Shaping a minibinder for tubulin-specific chaperone A

An exposed tyrosine stood out among the charged side chains on the helices of tubulin-specific chaperone A, the target of this 91-residue minibinder. None of the binders was made or assayed, so every structure and binding effect is a prediction.

The target sequence was: MPPPTPLKIKTSSVARLIKDELTYHKEIVAQKAVVERMEAENAEFYELKAQKKVLADTEQMIPELHLRLEQAVEALEMELEVIDEDSEEKQAAITAVEEAKKVYEGKATSVGNSLFTDVS

The starting binder was: GEKRVYIFTTLIEYPNPDNPDDPDDLRQRRVTVMLTFQDGLLIVTVYGPKNRKIEITLSEDEGYFGFESPEALFEEIFKDKLKEEVIRLAQ

Folding the sequences together gives this model.
Amino acid sequence: MPPPTPLKIKTSSVARLIKDELTYHKEIVAQKAVVERMEAENAEFYELKAQKKVLADTEQMIPELHLRLEQAVEALEMELEVIDEDSEEKQAAITAVEEAKKVYEGKATSVGNSLFTDVS
Amino acid sequence: GEKRVYIFTTLIEYPNPDNPDDPDDLRQRRVTVMLTFQDGLLIVTVYGPKNRKIEITLSEDEGYFGFESPEALFEEIFKDKLKEEVIRLAQ
């Protein structure tokens, strides 16, 4: 099997990081629902405190994921600059960059728009 | 008796499942731990993603005494009893 090109490798890295961030946002929504249910049911104080810490720790990962995604996008953009020929791989990379910038600049993406909807 | 509770986050390390042949390629994950001391029992609760958790109950007599900190105590219990399960939980 031929090895994947640097363009394909870097495009895949960006796509994985976008999916990772979507997964964290879905997790945050689920964790908030757990906390809200526990509060409504007057859950034991320390169990509630532990669940709130889980939520806070999960939320704190979002800035780190944005940084990793920004770095991956920068690497992919450098790869794109040396490619003149149009291809499906080039278009996929351009699309991945556009989607990623929406994510780390705080705008919604088409994949996760319910979790990332831009509010004006 | 009196109830004492410690809640903290710690990192666990395990071999990267995507590169198992390299023993130096380790993945790290955060887990939240709650240690509850009550009525001669130590209850260890570990929280992972997807609203999953593991809970075990130990007697304080099982040799988990004299540790400097809750974090050090958990590390000993992790190594002795929970390593495989916590690694699965964290993924």

That tyrosine was the target's Tyr46, and the binder's Val5 and Met34 rested against it. Further along the binder's strands, Ile7, Thr9, Thr32 and Tyr47 covered the target from Lys49 to Asp57. Each variant was compared with the reference, meaning the best design so far, initially this one.

The first variant, with histidine in place of Lys3 and glutamate in place of Met34, was predicted to bind far worse. Lys3, in a loop, had formed a salt bridge with the target's Glu44, while Met34, on the second strand, had leaned on Tyr46. No reliable pose emerged. Losing a charge pair or adding charge beside an aromatic ring could each have hurt, but the mutations were not separated.

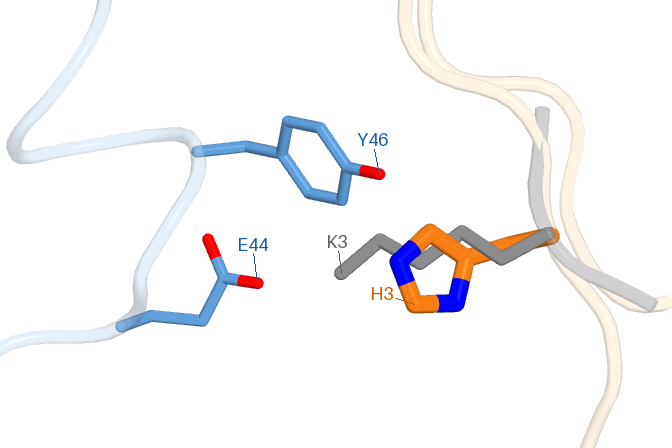
Histidine in place of Lys3, laid onto the earlier pose near target Glu44 and Tyr46, with the old side chain gray, the new one orange and target residues blue. Only one of the repeated predictions is pictured each time, with dashes for its possible hydrogen bonds; the text counts only contacts that most of the models share.

Methionine in place of Arg27, on the second strand, left predicted binding about the same. Neither side chain kept a steady hold on the target in this setting, and arginine stayed.

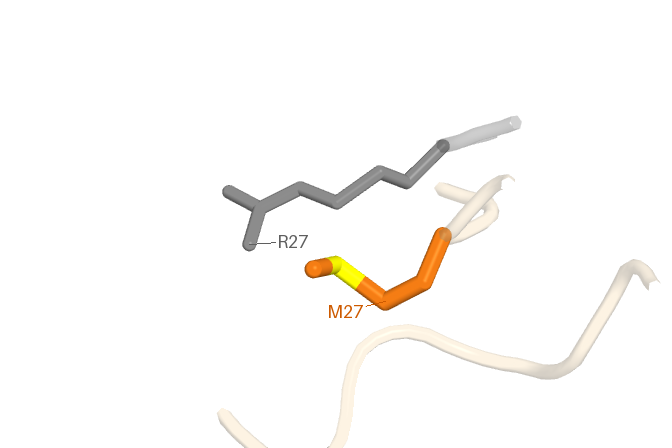
Methionine in place of Arg27, with no target residue close enough to draw.

With tyrosine in place of Lys50, the binder was expected to bind about as well as before. This loop position hydrogen-bonded to the target's Glu27 through its backbone in both cases, which probably explained its indifference to the side chain.

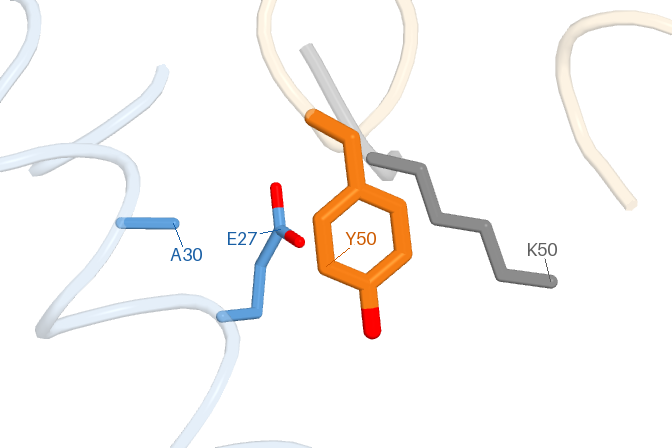
Tyrosine in place of Lys50, near target Glu27 and Ala30.

Glycine in place of Lys3, together with tyrosine in place of Thr32, gave a variant predicted to bind far worse. Glycine could not keep the bridge to the target's Glu44, and a large ring now occupied the second-strand site where threonine had fitted against target Lys53 and Val54. Crowding was plausible, although no dependable pose was available to show it.

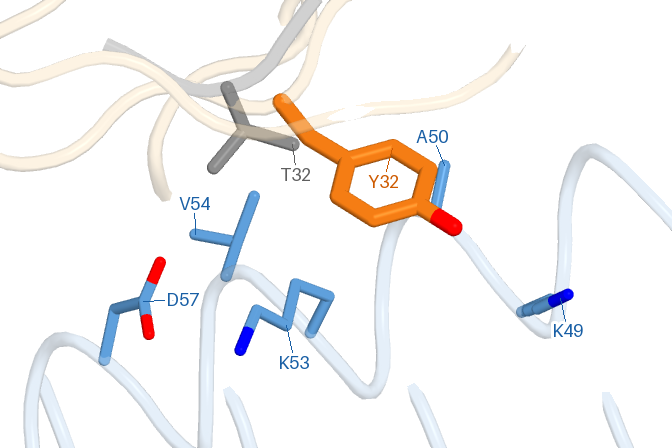
Tyrosine in place of Thr32, with target Lys49, Ala50, Lys53, Val54 and Asp57.

A variant with serine in place of Thr9, on the first strand, was predicted to bind better and became the reference. Threonine had pressed against the target's Asp57 and hydrogen-bonded to both it and Lys53; serine kept only the bond to Asp57. Elsewhere, the binder's Arg29 gained a hydrogen bond to target Tyr24 and a salt bridge to Glu27, which lost its bond to the binder's Lys50. Binder Arg30 also settled against Asp57. Shedding a methyl group may have let the sheet seat differently.

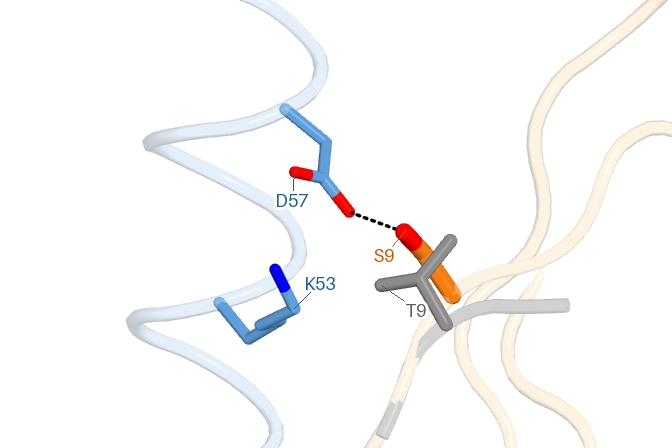
Serine in place of Thr9, beside target Lys53 and Asp57.

Tyrosine in place of Thr32, this time alone, made predicted binding far worse. Again, threonine's fit against the target's Lys53 and Val54 gave way to a complex with no trustworthy pose. This mutation was therefore sufficient to do the damage, presumably because the ring lacked room.

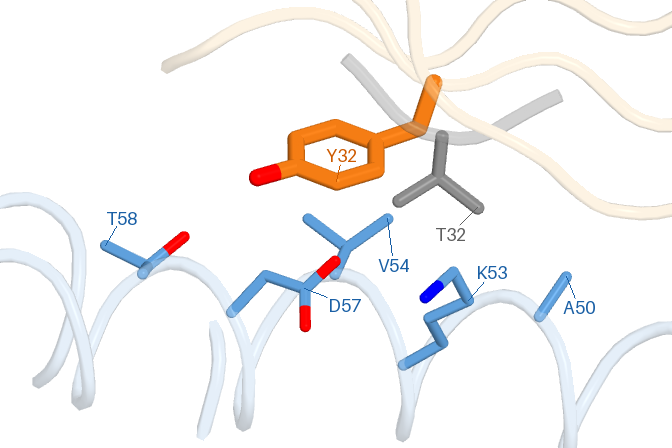
Tyrosine in place of Thr32, with target Ala50, Lys53, Val54, Asp57 and Thr58.

With leucine in place of Val31, on the second strand, the binder was predicted to bind better, and the mutation was kept. Valine had made no lasting contact, and leucine only grazed the target's Asp57, so the benefit was probably indirect. The binder's Ser9 gained a hydrogen bond to target Lys53, and its Arg30 spread onto target Gln60 and Met61. In exchange, Arg29 lost its hydrogen bond to target Tyr24, and the binder's own Lys53 lost a salt bridge to target Glu47.

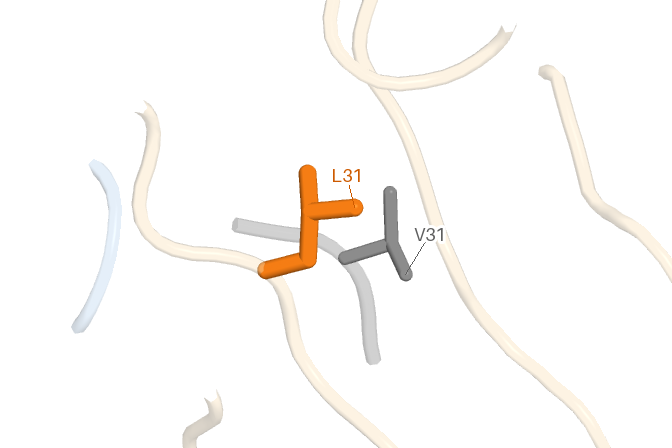
Leucine in place of Val31, with no target residue near enough to show.

Lysine in place of Leu11 and glutamate in place of Arg27 together made little difference to predicted binding. On the first strand, lysine brushed the target's Glu64, where leucine had held nothing. In this reference, Arg27 bridged to target Asp20 while lying against the like-charged Arg16. Glutamate made neither contact, and the binder's Asp18 lost its bridge to Arg16. Relief from repulsion may have offset those losses.

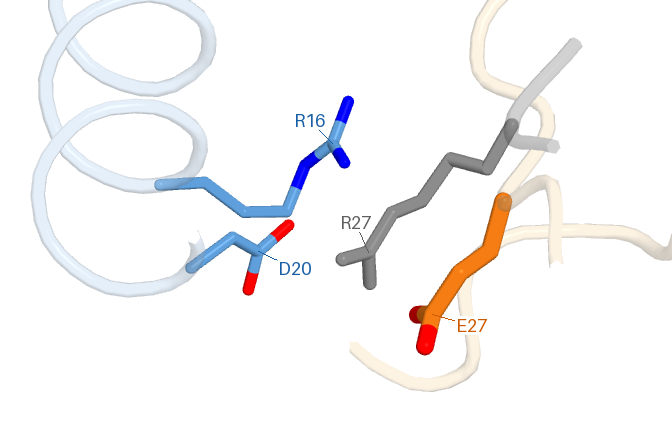
Glutamate in place of Arg27, with target Arg16 and Asp20.

The variant with methionine in place of Arg29 was predicted to bind far worse. This second-strand arginine had lain against the target's Tyr24 and paired with Glu27, and methionine did neither. The pose shifted, and the binder's Ile7, Asp18 and Arg27 lost contacts with target Lys53, Arg16 and Asp20, respectively. Arg29 thus appeared to anchor the binder's placement.

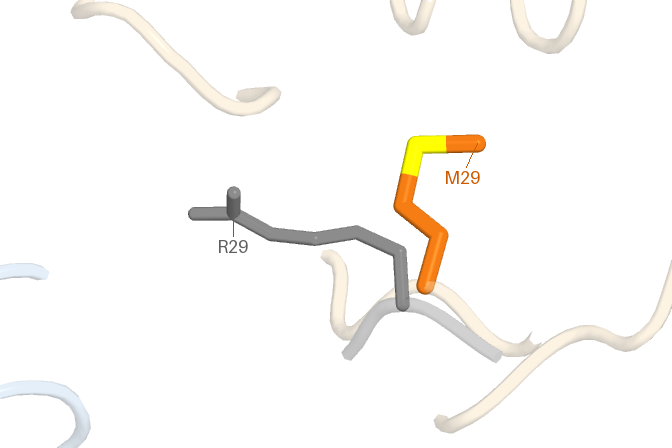
Methionine in place of Arg29, with the old binder laid onto the new pose and no target residue close enough to draw.

Lysine in place of Arg88 left computed binding essentially unchanged. The mutation preserved the charge at a site on the binder's helix where neither residue engaged the target.

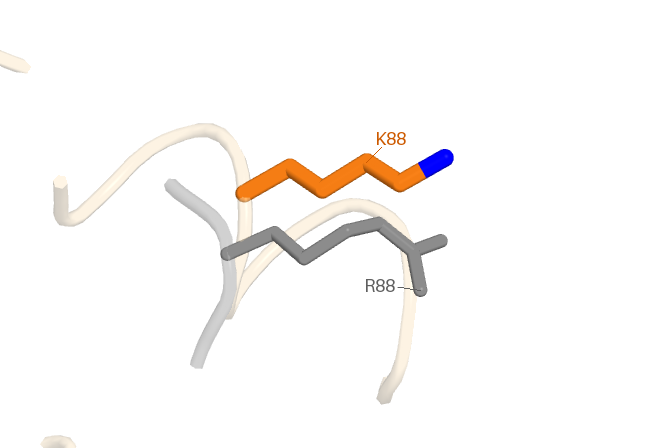
Lysine in place of Arg88, with no target residue within drawing range.

Proline in place of Arg27 yielded a variant predicted to bind about equally well. Proline still rested on the target's Arg16, but both the repulsion from that residue and the bridge to Asp20 disappeared, perhaps cancelling each other.

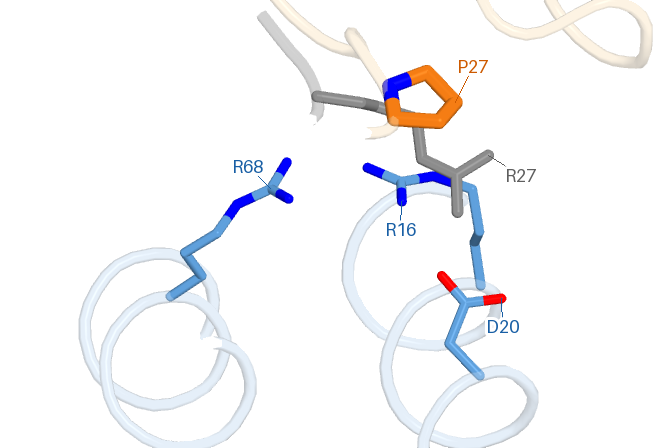
Proline in place of Arg27, near target Arg16, Asp20 and Arg68.

Asparagine in place of Gln28, one step along the second strand, had no clear effect on predicted binding. The shorter amide still hydrogen-bonded to the target's Arg68, so either length seemed adequate.

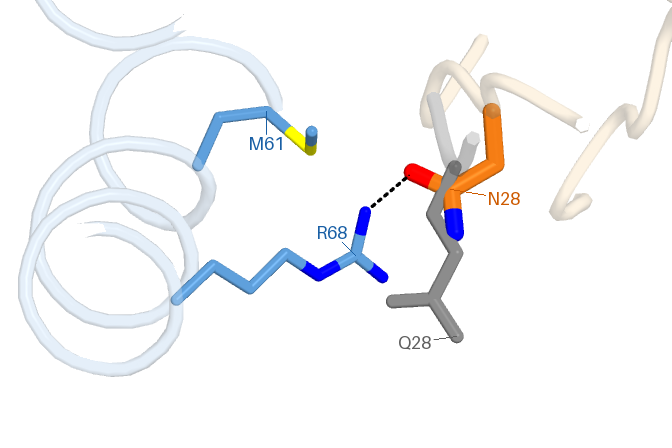
Asparagine in place of Gln28, near target Met61 and Arg68.

Leucine in place of Phe8, combined with methionine in place of Arg27, produced a variant predicted to bind better, and both entered the reference. On the first strand, phenylalanine had skimmed the target's Lys53, and leucine skimmed Asp57 too. Methionine gave up the bridge to target Asp20 but lay against Arg16 without repelling it. The binder's Pro17 and Asp18 gained contacts with target Arg16 and Ser12, respectively, and its Leu26 backbone hydrogen-bonded to target Arg68. Methionine alone had been neutral in an earlier reference, and Leu8 was never tried alone, so neither could take sole credit.

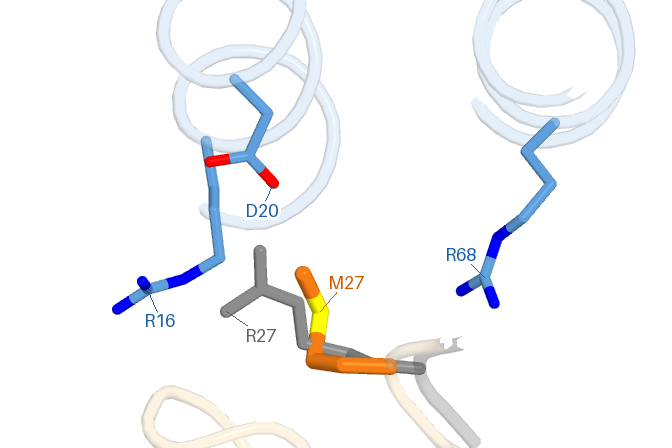
Methionine in place of Arg27, with target Arg16, Asp20 and Arg68.

With lysine in place of Arg30 and phenylalanine in place of Met34, predicted binding became far worse. Arg30, on the second strand, had stretched across the target's Asp57, Gln60 and Met61 to pair with Glu64. Lysine still touched Asp57 and Met61 and hydrogen-bonded to Gln60, but missed the salt bridge. Phenylalanine pressed on target Ala50, where methionine had only lightly met Tyr46, Glu47 and Ala50, and the binder's Thr32 lost its hydrogen bond to the backbone of target Val54. Shorter reach, added bulk or both could have been responsible.

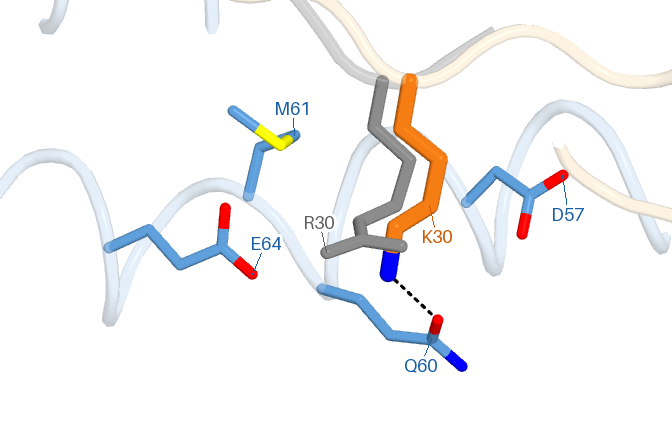
Lysine in place of Arg30, with target Asp57, Gln60, Met61 and Glu64.

Tyrosine in place of Phe78 was expected to leave binding much as it was. The added hydroxyl sat on the binder's helix, where neither ring made a persistent contact with the target.

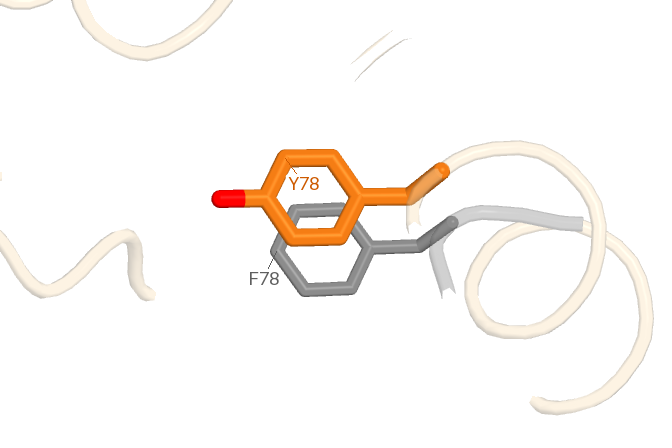
Tyrosine in place of Phe78, with no target residue near enough to draw.

A variant carrying leucine in place of Arg30 and phenylalanine in place of Leu31 was predicted to bind worse. Leucine preserved the packing against target Asp57, Gln60 and Met61 but could not pair with Glu64, while position 31 still only grazed Asp57. The missing salt bridge was the likelier cause, though this pair could not establish it.

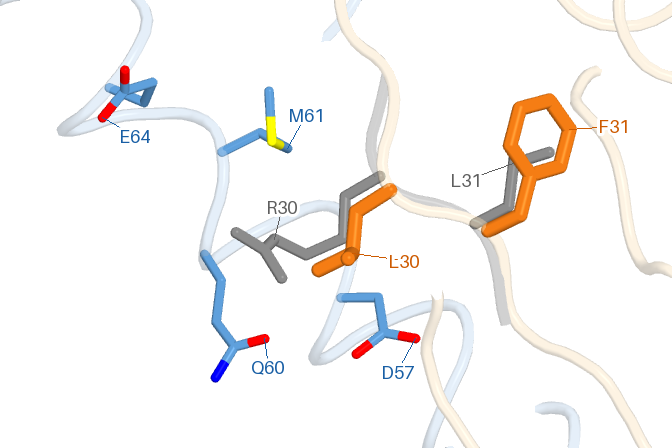
Leucine in place of Arg30 and phenylalanine in place of Leu31, with target Asp57, Gln60, Met61 and Glu64.

With glutamine in place of Arg30 as its only mutation, the binder was predicted to bind worse. Glutamine hydrogen-bonded to the target's Asp57 and Gln60 and lay against Asp57 and Met61, while binder Met34 settled onto target Tyr46. These contacts apparently could not replace the Glu64 bridge, which every substitute for Arg30 had lost.

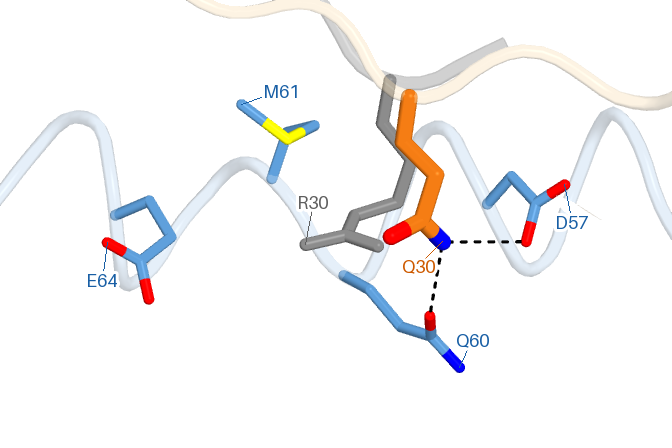
Glutamine in place of Arg30, with target Asp57, Gln60, Met61 and Glu64.

The best design overall carried leucine in place of Phe8, serine in place of Thr9, methionine in place of Arg27 and leucine in place of Val31. It was predicted to bind far better than the start, with a confidently modelled interface.

Its sequence was: GEKRVYILSTLIEYPNPDNPDDPDDLMQRRLTVMLTFQDGLLIVTVYGPKNRKIEITLSEDEGYFGFESPEALFEEIFKDKLKEEVIRLAQ

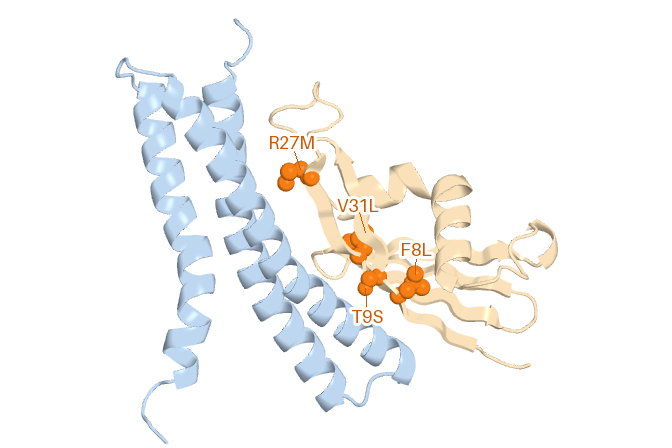
The whole final complex, with the target pale blue, the binder pale orange and the side chains that differ from the start as orange spheres.

Against this target, the predictions favored a sheet laid along the helices and held by two binder arginines: Arg29 against the target's Tyr24 and Glu27, and Arg30 reaching across Met61 to Glu64. They favored small hydroxyl side chains at binder positions 9 and 32, facing target Lys53 and Asp57. Leucine suited position 31, and Leu8 with Met27 helped as a pair. The binder's Val5, Ile7 and Tyr47 covered the patch around target Tyr46 and Ala50, although they were never varied.

The changes to avoid were replacing either anchoring arginine and putting a bulky ring at position 32. Mutations at Lys3 and Met34 also warranted caution, though they were seen only in pairs with other changes. Above all, the predictions favored side chains that left the middle of the sheet uncrowded while its arginines reached the target's glutamates.